Client: The target is a cyclin-dependent kinases regulatory subunit from Kickxellaceae: MMAMKNDKGADGKGRALPGAKPVDTRPKLTFEEQRILDISKYAGDIYYSERYSDDEFEYRHVSMPDGLRRYLPAPPRIMEEIEWRSLGVQQSAGWEHYMVHVPEPHVLLFKRAKNTPQIKYPFRLR

The starting binder is a nanobody: QVQLVESGGGLVQPGRSLRLSCAASGYTFIIWLMAWYRQAPGKQRELVASITIGGTTVYADSVKGRFTISRDNGKNTVYLQMNSLKPEDTAVYYCNVLFGEYWGQGTQVTVSS

How does it sit?

Consultant: All structures and binding effects here are computed, not measured in a laboratory. Numbering runs sequentially along each chain, without an antibody scheme. The binder's CDR1 spans the target's helical Arg85 and Ser86 and its tail around Tyr121. CDR2 lies against the helices carrying Ile36 and Ile82, while CDR3 reaches Ile39, Gln90 and the tail.

Client: The first round is I53L, in CDR2, where isoleucine rests on the target's Ile82. Could it weaken the interaction?

Consultant: Unlikely; it is predicted to strengthen it greatly. Leucine keeps that contact, and the binder's Ile30 gains the target's Glu81, though its Val97 leaves Phe123. Branching farther from the backbone may let the loops settle better. I53L carries forward.

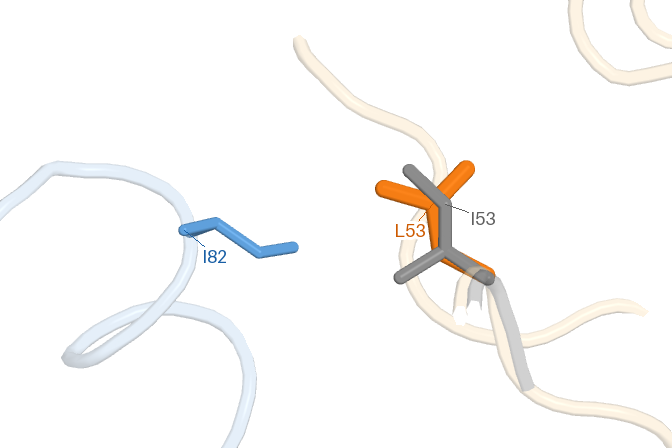
I53L beside the target's Ile82, with the old side chain gray, the new one orange and target residues blue. The close-ups each come from a single predicted structure, whose polar contacts are dashed; the text follows the consensus of the predictions, so the two can differ.

Client: CDR1's Phe29 nestles among the target's Arg85, Ala93, Tyr121 and Leu125. Is binding better with F29L?

Consultant: No, the prediction is about the same. Leucine reaches the same partners, suggesting that this pocket accepts a hydrophobic group without a ring. Phe29 stays.

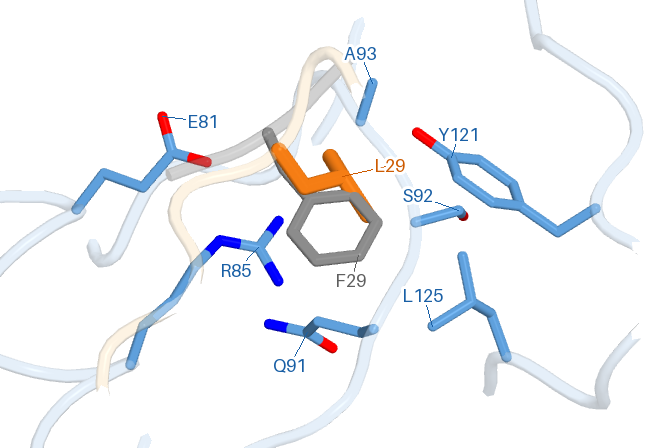
F29L amid the target's Arg85, Ala93, Tyr121 and Leu125.

Client: Next is T56S/T57R/L98F. In CDR2, Thr56 meets the target's Glu32, Glu33 and Ile36, and Thr57 grazes Glu33. CDR3's Leu98 makes a backbone hydrogen bond to Gln90. True or false: this binds less well than the best design so far.

Consultant: True, far less well in the prediction. No reliable pose emerges, and no single edit can be blamed.

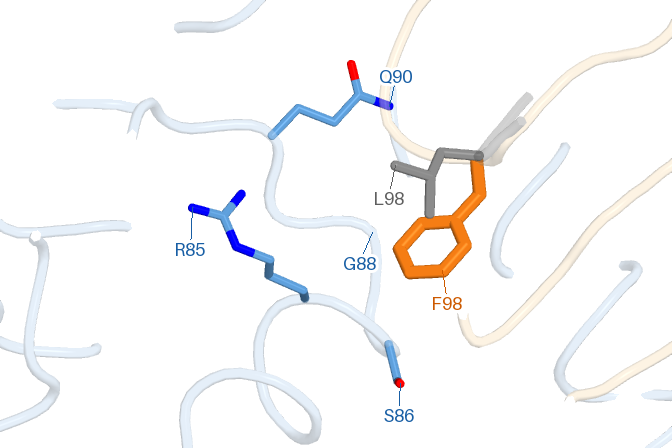
L98F near the target's Arg85, Ser86, Gly88 and Gln90.

Client: CDR1's Ile30 leans on the target's Glu81 and Ile82. Does the I30D variant bind less well?

Consultant: Yes, it is predicted to be much weaker. Aspartate only brushes Ile82, and the binder's Thr28 loses a backbone hydrogen bond to Tyr121. A negative charge probably sits badly between a glutamate and a greasy side chain.

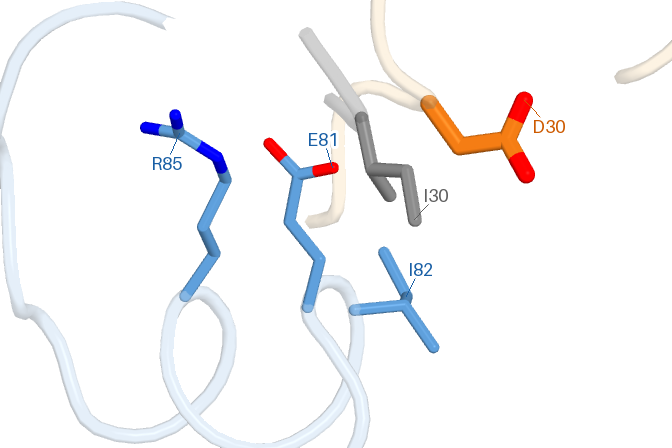
I30D beside the target's Glu81, Ile82 and Arg85.

Client: CDR1's Leu33 touches the target's Ile36, Leu53 touches Ile82, and Leu98 bonds to Gln90. If I introduce L33K/L53V/L98I, does binding go down?

Consultant: Yes, predicted binding drops sharply, with no dependable placement. Lysine against hydrophobic Ile36 could be costly, but the edits cannot be separated.

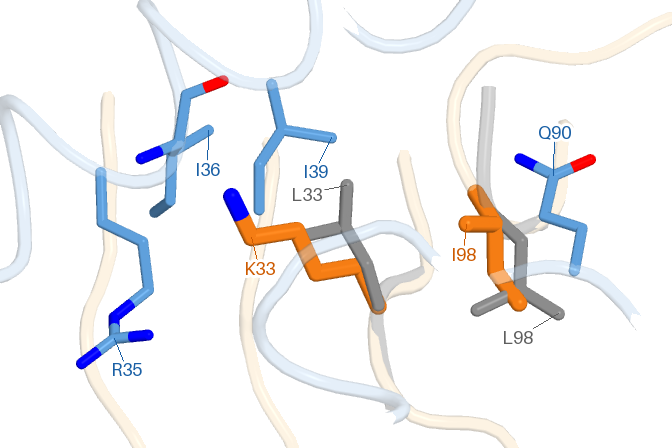
L98I and L33K, with the designs superimposed, near the target's Arg35, Ile36, Ile39 and Gln90.

Client: CDR3's Tyr102 lies against the target's Pro122 and Phe123. If Y102Q were made, would binding suffer?

Consultant: Yes, severely, by the prediction. Glutamine finds no lasting partner and the binder shifts, losing packing on the target's Glu81, Arg85 and Ile36. The ring may help steady this arrangement.

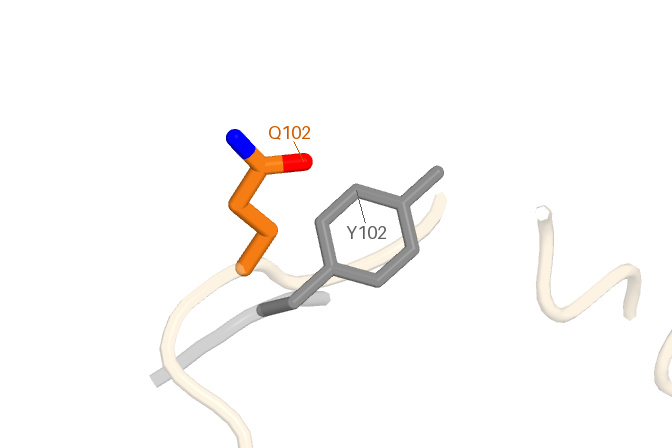
Y102Q, with the designs superimposed and no target residue close enough to draw.

Client: Could T56I alone weaken the interaction, given threonine's contacts with the target's Glu32, Glu33 and Ile36?

Consultant: Yes, it likely weakens it greatly, and the predicted pose becomes uncertain. A larger side chain with no hydroxyl may fit poorly beside the glutamates.

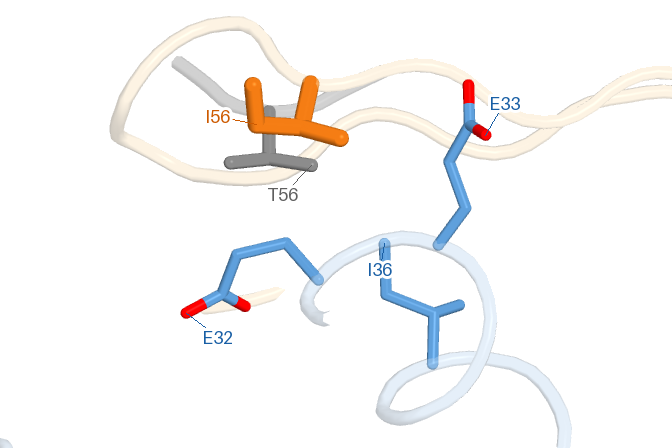
T56I beside the target's Glu32, Glu33 and Ile36.

Client: Back to the binder's Tyr102, on the target's Pro122 and Phe123. Is binding better with Y102M?

Consultant: No, it is predicted to be worse, though less so than with glutamine. Methionine keeps both contacts, but a flexible chain may support them less well than a flat ring.

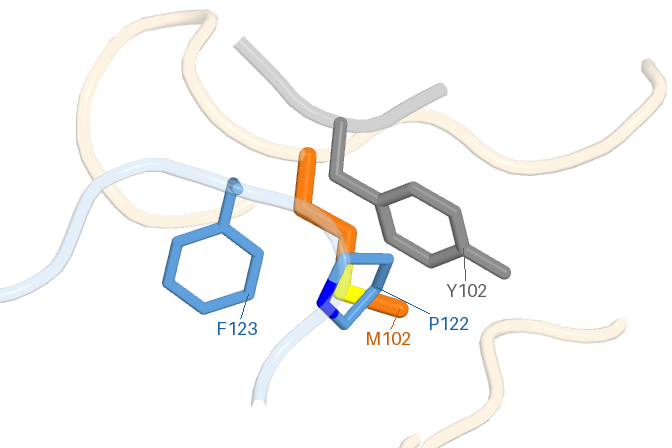
Y102M against the target's Pro122 and Phe123.

Client: Now F29Y/T57K/Y102K. Phe29 fills the pocket by the target's Tyr121, Thr57 skims Glu33, and Tyr102 covers Pro122 and Phe123. True or false: this falls behind the best design so far.

Consultant: True, predicted binding is far poorer, without a trustworthy pose. An added hydroxyl might crowd the pocket, but either lysine could also be responsible.

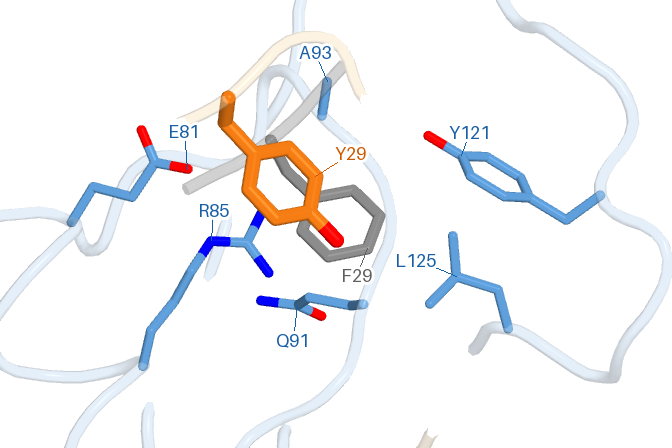
F29Y, with the designs superimposed, among the target's Arg85, Ala93, Tyr121 and Leu125.

Client: CDR1's Gly26 only just reaches the target's Ile119 and Tyr121. Does the G26I variant bind less well?

Consultant: Yes, much less well in the prediction, which settles on no clear pose. Such faint contacts don't explain it. Perhaps the loop needs a backbone shape that glycine allows.

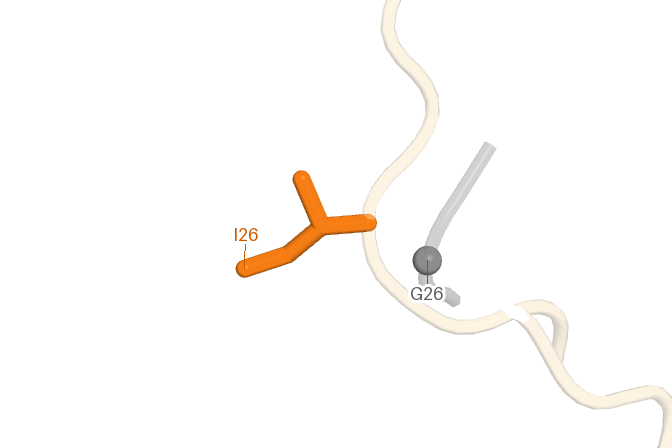
G26I, with no target residue close enough to draw.

Client: Leu98 holds the target's Gln90 through its backbone. If I introduce L98N, does binding go down?

Consultant: No, predicted binding goes up. That bond survives, the binder's Phe99 adds its own backbone bond to Gln90, and Val2 gains Phe123. Meanwhile, Leu53 loosens from Ile82 and Thr56 leaves Glu33. A small polar side chain may let CDR3 lie more favorably. L98N joins I53L.

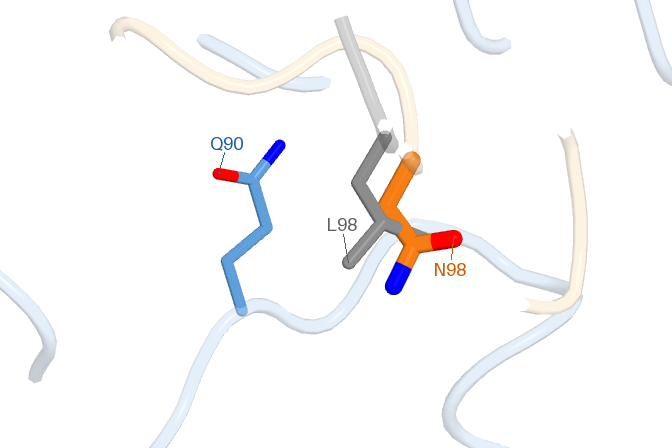
L98N beside the target's Gln90.

Client: CDR1's Trp32 presses on the target's Ile39, Arg85 and Ser86, and hydrogen-bonds to Arg85's backbone. If W32Y were made, would binding suffer?

Consultant: Yes, it is expected to suffer badly. Tyrosine bonds to Glu32 and Arg35 instead and touches Ile82 and Ser86, while the binder's Leu33 and Phe99 lose Ile36. The new bonds apparently cannot replace tryptophan's broad ring and its hold on the backbone.

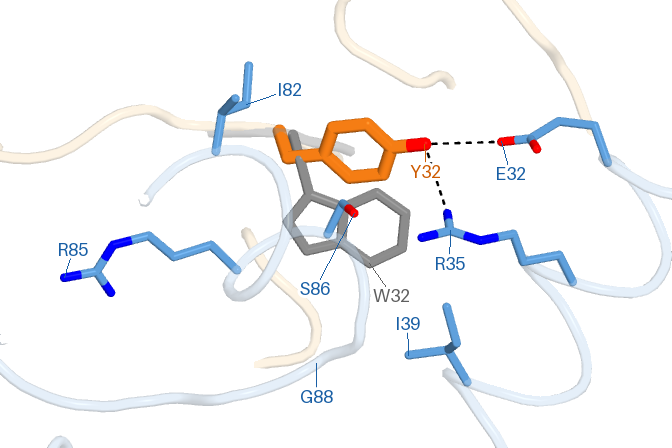
W32Y among the target's Glu32, Arg35, Ile39, Ile82, Arg85 and Ser86.

Client: Phe29 now touches the target's Arg85, Tyr121 and Leu125, CDR2's Tyr59 has no regular partner, and Tyr102 meets Pro122 and Phe123. Could F29L/Y59F/Y102D weaken the interaction?

Consultant: Unlikely; it is predicted to strengthen it. Leu29 adds Ala93 and a backbone hydrogen bond to Tyr121, Phe59 stays clear of the target, and Asp102 keeps only Phe123. The binder's Tyr27 gains Tyr121 and Phe123, while Val2 loses Phe123. CDR1 may grip the tail better, but no edit earns the credit alone, and F29L was neutral earlier. Evidently position 102 can do without a ring in this setting. All three carry forward.

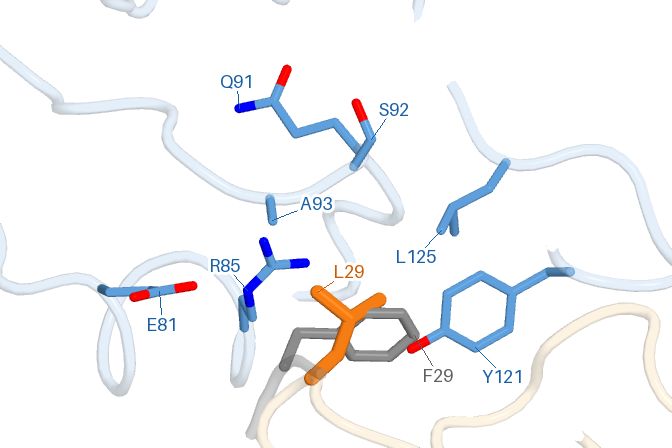
F29L in the pocket formed by the target's Arg85, Ala93, Tyr121 and Leu125.

Client: Leu29 holds that pocket, Trp32 grips the target's Arg85, and Leu53 now merely grazes Ile82. Is binding better with L29F/W32L/L53I?

Consultant: No, it is predicted to be far worse, with no convincing pose. Losing tryptophan is a plausible cause, given W32Y, but the two reversions cloud that reading.

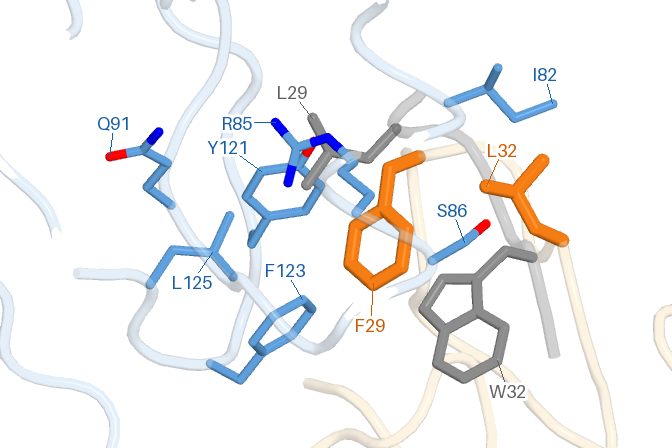
W32L and L29F near the target's Arg85, Ser86, Tyr121 and Leu125.

Client: CDR2's Val58 sits on the target's Glu33, Ile36 and Leu37. True or false: V58I binds less well than the best design so far.

Consultant: False; it is predicted to bind about as well. The partners are unchanged, so the extra carbon seems tolerated without adding anything. Val58 stays.

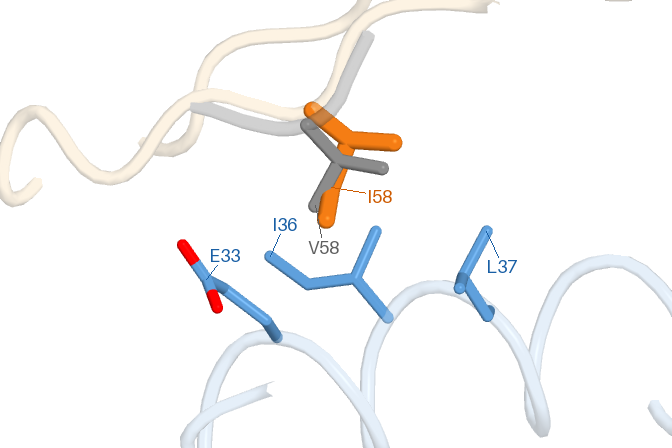
V58I against the target's Glu33, Ile36 and Leu37.

Client: CDR1's Thr28 touches the target's Ile119 and hydrogen-bonds to Tyr121 through both backbone and side chain. Does the T28L variant bind less well?

Consultant: Yes, predicted binding is weaker. Leucine keeps Ile119 but loses both bonds, and the binder's Leu29 loses its bond to Tyr121 too. Threonine's hydroxyl probably helps align this stretch with the tail.

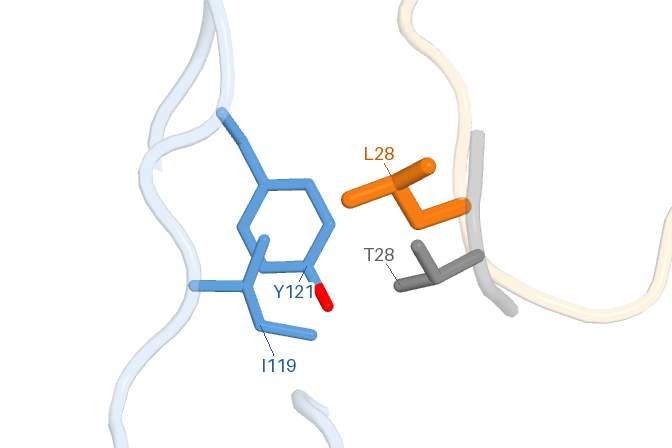
T28L beside the target's Ile119 and Tyr121.

Client: Which design is best overall?

Consultant: The one carrying F29L/I53L/Y59F/L98N/Y102D, predicted to bind far better than the start, with a confidently modelled interface: QVQLVESGGGLVQPGRSLRLSCAASGYTLIIWLMAWYRQAPGKQRELVASITLGGTTVFADSVKGRFTISRDNGKNTVYLQMNSLKPEDTAVYYCNVNFGEDWGQGTQVTVSS

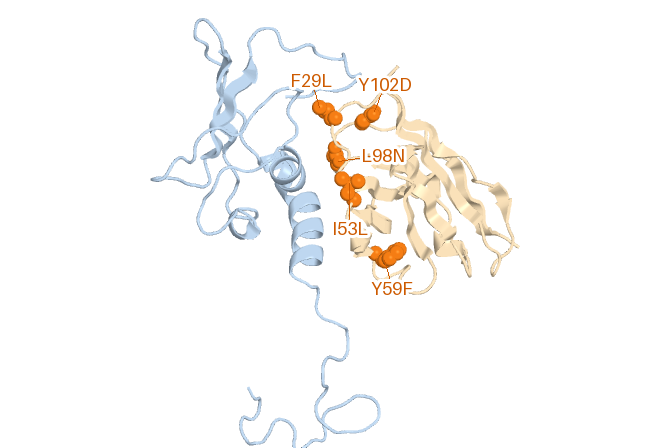
The final complex, with the target pale blue, the binder pale orange and the changed side chains as orange spheres.

Client: So what does this target want from a binder?

Consultant: The predictions favor a CDR1 that bridges helix and tail: Thr28 hydrogen-bonding to the target's Tyr121, leucine or phenylalanine at 29 in the neighboring pocket, hydrophobic Ile30 on Ile82, and Trp32 holding Arg85. Tyr27 adds aromatic packing on the tail.

In CDR2, they favor leucine at 53, threonine at 56, and valine or isoleucine at 58 over the target's Ile36. In CDR3, they favor Asn98, with Phe99 covering Ile36 and Ile39 and bonding to Gln90 through its backbone.

They argue against isoleucine at 26 or 56, losing the hydroxyl at 28, a negative charge at 30, and shrinking Trp32. Position 102 seems to depend on context: glutamine and methionine each lower predicted binding, while aspartate appears only as part of a favorable combination.